Scientist: The target is an ankyrin repeat domain-containing protein from Paenibacillus: MCWGWTALHQAVDLSIDGTLQTGGSPGEEPVDILEYLLDRGADVHITDSKGSSPIDVAMSYKSEKIVQFLQEYRPVQPD

The starting minibinder is: NIIKELIKIVEKNIKEAKDNKELRDDYEELKDLLEELENASSGSKIRRIILKVIQIVIKILRKIEKKYKKYKSIPESEYDIFYIIEILLAAQ

Predicted complex (target, then binder):
Amino acid sequence: MCWGWTALHQAVDLSIDGTLQTGGSPGEEPVDILEYLLDRGADVHITDSKGSSPIDVAMSYKSEKIVQFLQEYRPVQPD
Amino acid sequence: NIIKELIKIVEKNIKEAKDNKELRDDYEELKDLLEELENASSGSKIRRIILKVIQIVIKILRKIEKKYKKYKSIPESEYDIFYIIEILLAAQ
Repeated sequence: MCWGWTALHQAVDLSIDGTLQTGGSPGEEPVDILEYLLDRGADVHITDSKGSSPIDVAMSYKSEKIVQFLQEYRPVQPD
Repeated sequence: NIIKELIKIVEKNIKEAKDNKELRDDYEELKDLLEELENASSGSKIRRIILKVIQIVIKILRKIEKKYKKYKSIPESEYDIFYIIEILLAAQ
């Protein structure tokens, strides 16, 4: 609903900002919401109206954890 | 009120999960978080609660998926709580 943000954009923002707003430290950002969306086919490359991808949102917060997670994500294979 | 509608979905799932204590406990935690969200007035508190709600929904969905891996199908009731994630993300 915001500037062409996908659910993944919003989840990145929530994970980082929700952690910081409650006094959490860098590296404490949860990745489980991101992993869930990515496992269900969320596209890490889709950009908003400003050309920002979900990775770019994480970079703007300077969240090395989330940037690395999104860059290194590999789909989990069902066993 | 959208949060009250979500609580009703969770209450239905608590009733249907009464034979599975672990899952029922998770649904009751989800209900408690949604009630806390309904009463929250601070923007930072609201975002923290939303994050916790989504985390518990994902925990529930993963338990359901693991349980039904053997049976090749997942009951329709799981669609109800799946939408909580997308509704709350969109409402921010």

Colleague: Every structure and binding effect we discuss comes from computational prediction, with no laboratory measurement behind it.

Scientist: With R47K+I58F, both in the binder's helix 3, is it predicted to become less sticky?

Colleague: Yes, far less, and no reliable pose emerges. In the starting design, Arg47 forms salt bridges with the target's Asp13 and Asp17 and touches Leu14, while Ile58 rests against its Ile33 and Tyr36. Lysine may span the aspartates poorly, or phenylalanine may crowd its neighbours. The starting design remains the parent, our best so far.

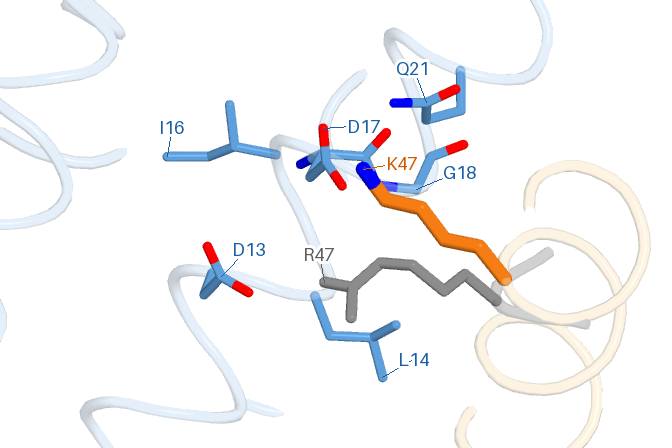
R47K laid onto the parent's pose near Asp13, Leu14 and Asp17, with the old side chain gray, the new one orange and target residues blue. Throughout, dashed lines are the polar contacts of just the one model drawn; some don't hold up in repeat predictions, and the text doesn't count them.

Scientist: True or false: R62N+L89Q strengthens predicted binding.

Colleague: False; it gets far weaker, with no dependable pose. The parent's Arg62, in helix 3, pairs with the target's Glu35 and Asp39, and Leu89, in helix 4, contacts its Ala7, Gln10 and Ile33. Losing either the charge or the hydrophobic side chain could be responsible.

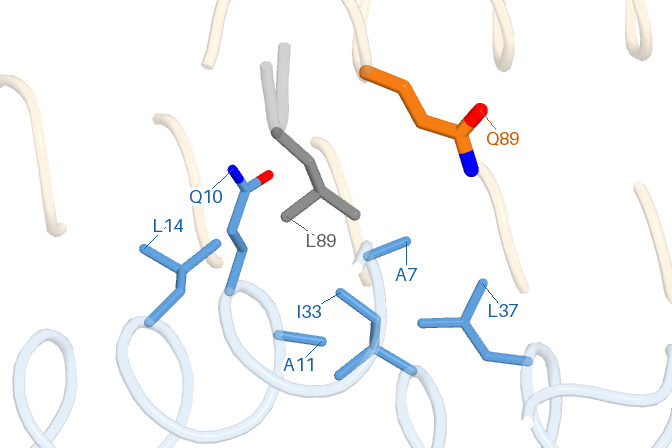
L89Q laid onto the parent's pose near the target's Ala7, Gln10 and Ile33.

Scientist: Would I54A+F82M be expected to raise or lower binding?

Colleague: Neither, most likely, so the parent stays. In helix 3, Ala54 only grazes the target's Ile33, which Ile54 sat against. In helix 4, Met82 meets the target's Arg40, whereas Phe82 met Tyr36. New contacts, including the binder's Ile50 with the target's Leu14, may offset the losses.

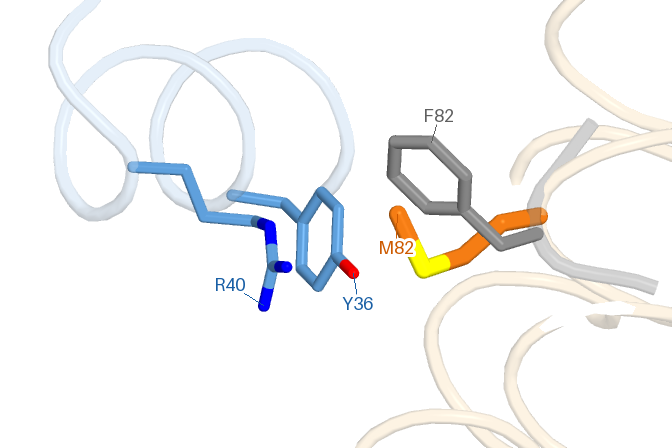
F82M beside the target's Tyr36 and Arg40.

Scientist: Where does Q55R+I58V stand against the parent in predicted binding?

Colleague: Ahead, so it becomes the parent. Gln55, in helix 3, simply touched the target's Asp32. Arg55 forms a salt bridge with it and also lies along Pro30 and Ile33, while the smaller Val58 still reaches Ile33 and Tyr36. Arginine's long stem and charged tip seem suited to this mixed surface, though the substitutions aren't tested separately.

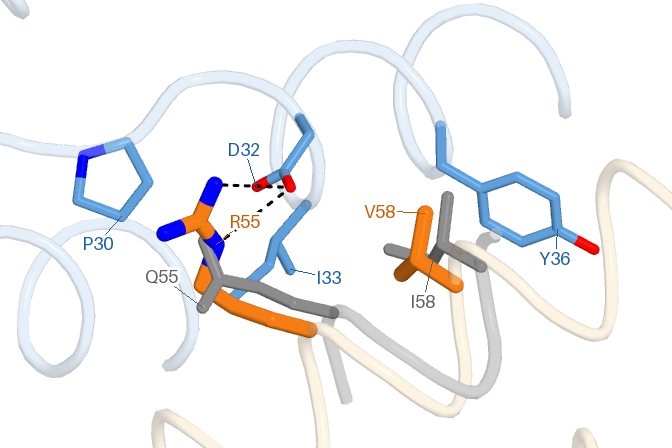
Q55R+I58V with the target's Pro30, Asp32, Ile33 and Tyr36.

Scientist: Predict the consequence of R55L+V58I for target engagement.

Colleague: Probably weaker engagement. Leu55 keeps contact with the target's Pro30, Asp32 and Ile33 but cannot form the salt bridge, and Ile58 has the same partners as valine. The binder's Arg62 also trades the target's Asp39 for Glu35. The missing charge at 55 is a plausible cause, although the larger residue at 58 may contribute.

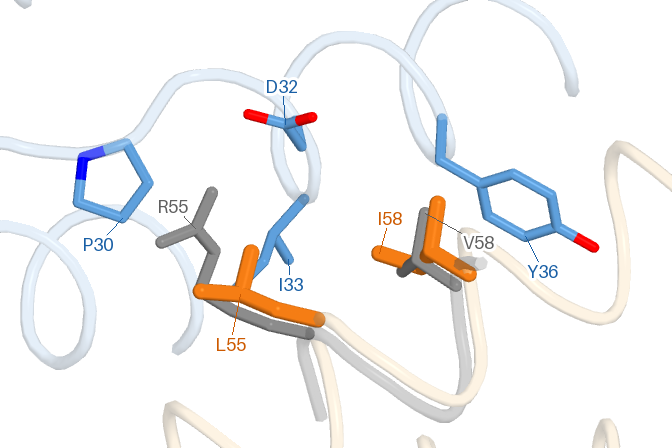
R55L+V58I with the target's Pro30, Asp32, Ile33 and Tyr36.

Scientist: Does R55W+R62N make the modelled binder less sticky?

Colleague: Yes, much less, and it has no convincing pose. The variant removes the arginines that pair with the target's Asp32 and Asp39. I suspect this acidic stretch needs positive partners, though tryptophan's bulk could also interfere.

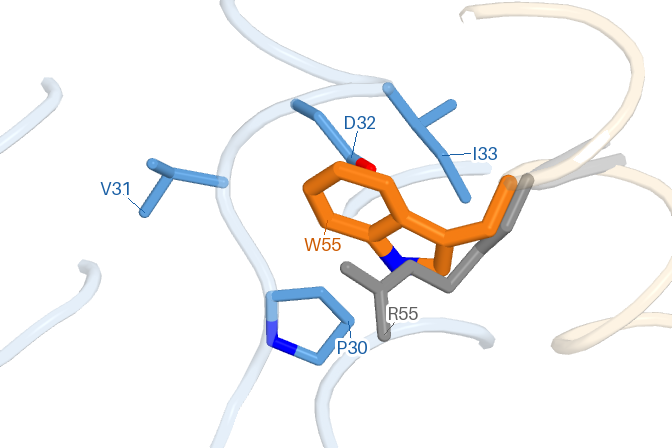
R55W laid onto the parent's pose near the target's Pro30, Asp32 and Ile33.

Scientist: True or false: R55I+A90E improves computed binding.

Colleague: False; it weakens. Ile55 keeps the target's Pro30 but loses Asp32 and Ile33. In helix 4, where Ala90 had no lasting contact, Glu90 gains a backbone hydrogen bond with the target's Gln10. That apparently cannot make up for arginine's reach and charge.

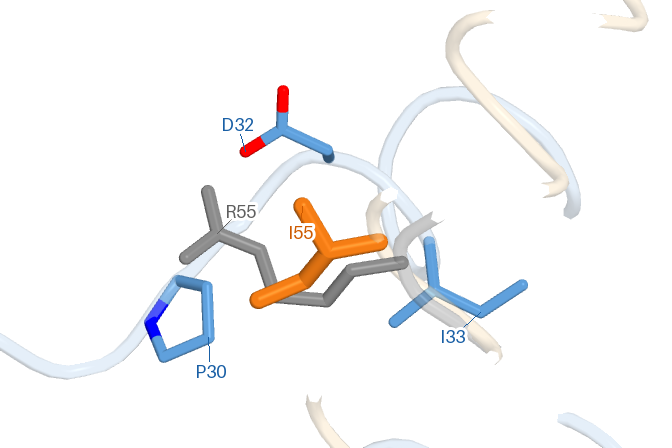
R55I near the target's Pro30, Asp32 and Ile33.

Scientist: Should we expect E65R, in helix 3, to raise or lower binding?

Colleague: Lower it, most likely by a lot. Glu65 lies against the target's Tyr36, hydrogen-bonds to it and forms a salt bridge with Arg40. Arg65 holds no consistent contact, and the binder's Arg62 loses its pairing with Asp39. Reversing the charge near the target's Arg40 plausibly turns attraction into repulsion.

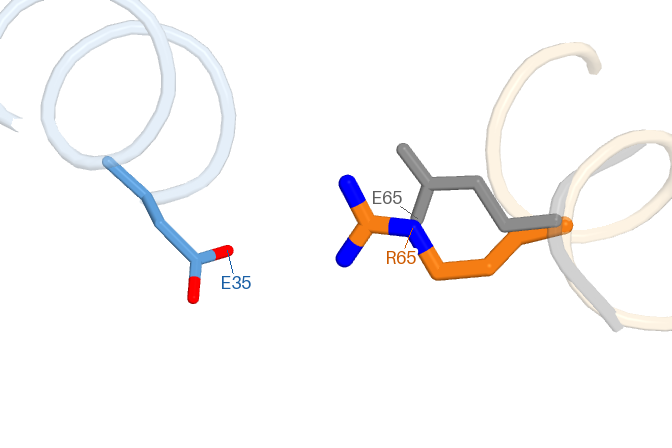
E65R near the target's Glu35, with the parent laid onto the variant's pose.

Scientist: Where does L51Q, also in helix 3, stand in predicted binding?

Colleague: Far behind the parent. Leu51 sits among the target's Leu14, Gly18 and Pro30. Gln51 keeps Gly18 and Pro30 but loses Leu14, as do the binder's Arg47 and Ile50. A polar amide seems a poor match for this hydrophobic patch.

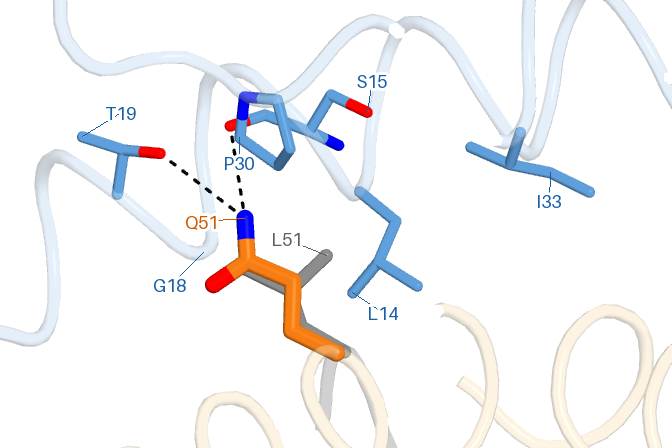
L51Q among the target's Leu14, Gly18 and Pro30.

Scientist: What consequence do you predict for L51V?

Colleague: Probably weaker engagement, though the drop is smaller than with glutamine. Val51 keeps the target's Leu14 but no longer reaches Gly18 or Pro30. Together these variants suggest that the position needs both leucine's hydrophobicity and its length.

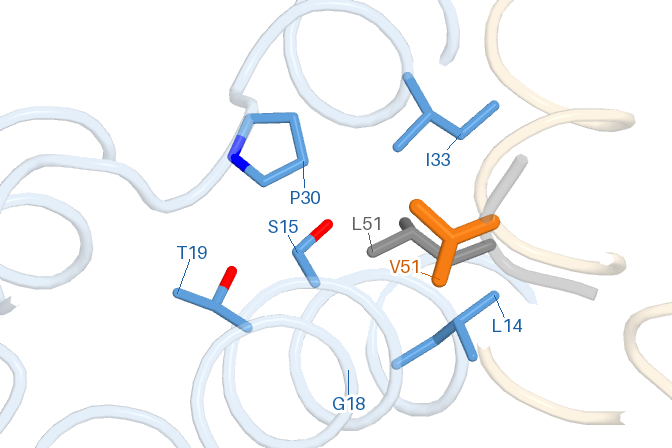
L51V among the target's Leu14, Gly18 and Pro30.

Scientist: With R55A+A90E, is the binder expected to be less sticky?

Colleague: Yes, far less. Ala55 gives up arginine's hold on the target's Pro30, Asp32 and Ile33, and Glu90 just brushes Met1 and Gln10. This differs from R55I+A90E only at 55 and fares worse, so even an uncharged side chain reaching Pro30 appears to be worth something.

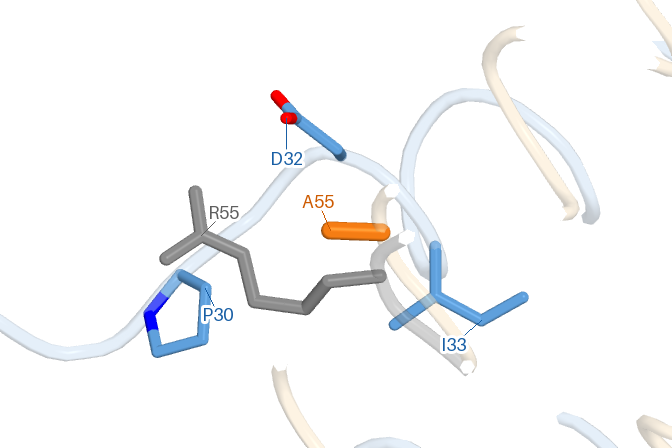
R55A near the target's Pro30, Asp32 and Ile33.

Scientist: True or false: R48A, in helix 3, strengthens modelled binding.

Colleague: True, it improves, and this variant becomes the parent. Arg48 leaned on the target's Thr22 without a salt bridge, while Ala48 only skims Gly18 and Thr22. Elsewhere, the binder's Tyr79 gains hydrogen bonds to the target's Tyr36 and Arg40, while its Glu65 and Glu78 lose salt bridges to Arg40. Shedding a long, unpaired side chain may help, but the contacts don't clearly explain the gain.

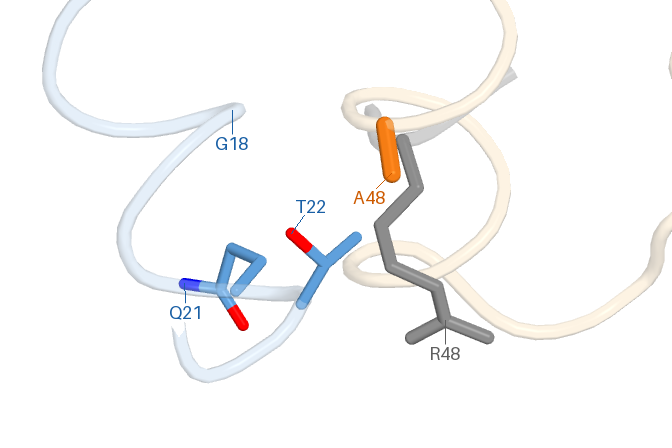
R48A beside the target's Gly18, Gln21 and Thr22.

Scientist: Would F82L+L89Y, both in helix 4, be expected to raise or lower binding?

Colleague: Lower it, most likely. Phe82 rests on the target's Tyr36 and Arg40, whereas Leu82 finds no regular partner. Tyr89 keeps leucine's contacts with the target's Ala7, Gln10 and Ala11, but the backbone hydrogen bond to Gln10 disappears, as do the hydrogen bonds from the binder's Tyr79. Either substitution could account for the decline.

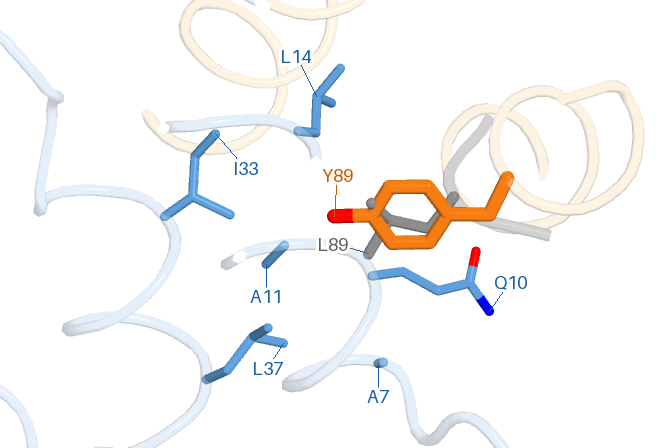
L89Y near the target's Ala7, Gln10 and Ala11.

Scientist: Where does I54V+L61A, both in helix 3, stand in predicted binding?

Colleague: Ahead, making it the new parent. Val54 keeps the target's Ile33 and adds Leu14, and Ala61 still touches Tyr36 as leucine did. The binder's Ser44 and Arg47 gain backbone hydrogen bonds with the target's Gln21. Smaller side chains may let the helix settle more snugly, but neither substitution can be credited alone.

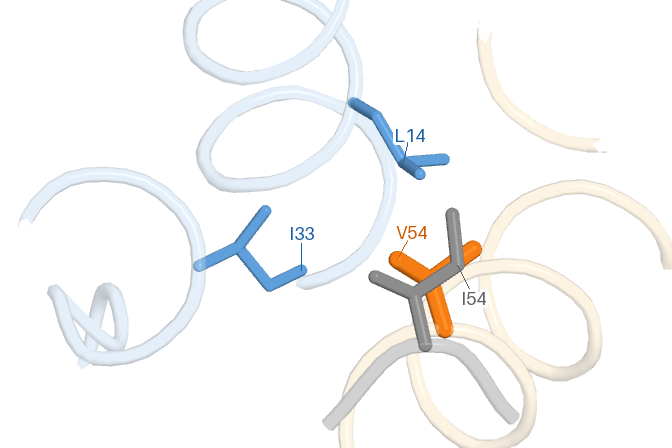
I54V with the target's Leu14 and Ile33.

Scientist: Predict what R47D+L89G does to engagement.

Colleague: It probably weakens greatly, as no trustworthy pose is found. Asp47 puts a negative charge where arginine paired with the target's Asp13 and Asp17. Gly89 removes a side chain that now contacts the target's Leu37, and it may loosen helix 4. Both could plausibly hurt.

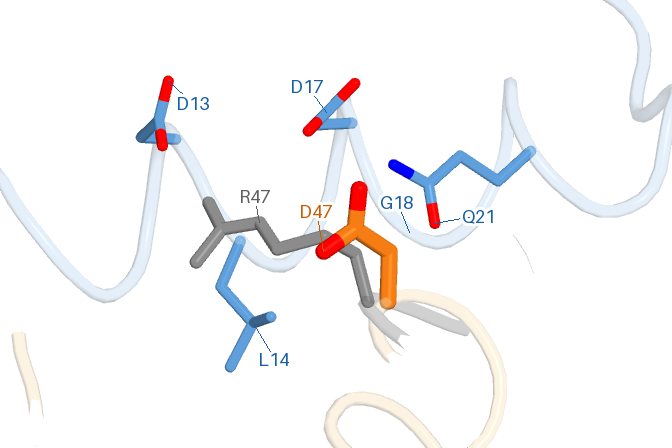
R47D laid onto the parent's pose near the target's Asp13, Asp17 and Gln21.

Scientist: Is R55Y+R62I predicted to make the binder less sticky?

Colleague: Yes, much less, again without a credible pose. The parent's Arg62 sits close to the target's like-charged Arg40, so isoleucine could relieve some repulsion. But neither new side chain can form the salt bridges to the target's Asp32 and Asp39, which probably matters more.

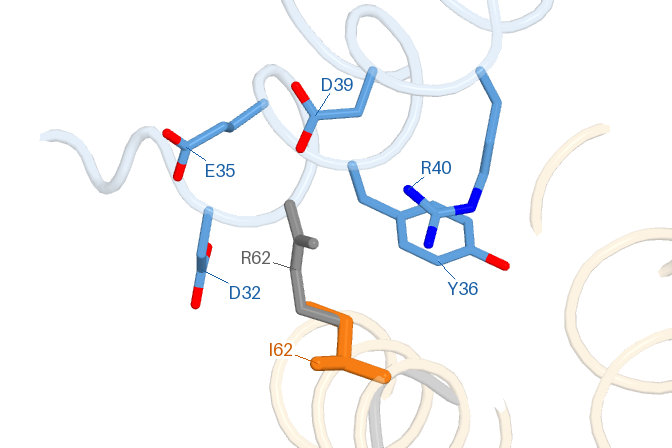
R62I laid onto the parent's pose near the target's Tyr36, Asp39 and Arg40.

Scientist: Which design comes out best overall?

Colleague: The one carrying R48A+I54V+Q55R+I58V+L61A. It has a confidently modelled interface and is predicted to bind far better than the start: NIIKELIKIVEKNIKEAKDNKELRDDYEELKDLLEELENASSGSKIRAIILKVVRIVVKIARKIEKKYKKYKSIPESEYDIFYIIEILLAAQ

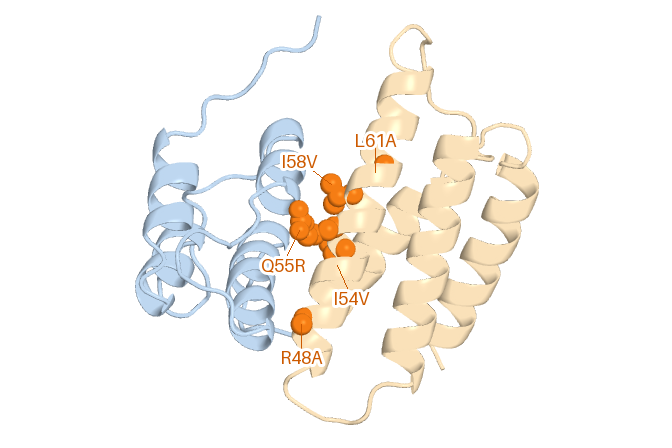
The final complex, with the target pale blue, the binder pale orange and side chains that differ from the start as orange spheres.

Scientist: So what does this target want from a binder?

Colleague: The predictions favor a helix that lays hydrophobic side chains along the target's Leu14, Pro30, Ile33 and Tyr36, with matching charges around them. On the binder's helix 3, that means leucine at 51, with room for valine at 54 and 58 and alanine at 61. Alanine is also preferred to arginine at 48.

They favor arginine at binder position 47 for the target's Asp13 and Asp17, at 55 for Asp32 and at 62 for Asp39, although those arginines are only ever replaced alongside another substitution. Glutamate at 65 suits the target's Tyr36 and Arg40. Helix 4 adds support, with the binder's Ile85 on the target's Tyr36 and its Leu89 on Leu37.

The predictions argue against a polar or shorter residue at 51, a positive charge at 65, and giving up the arginines that face the target's aspartates. Added bulk is no evident remedy, since every variant introducing an aromatic ring falls behind, though always with a second substitution present.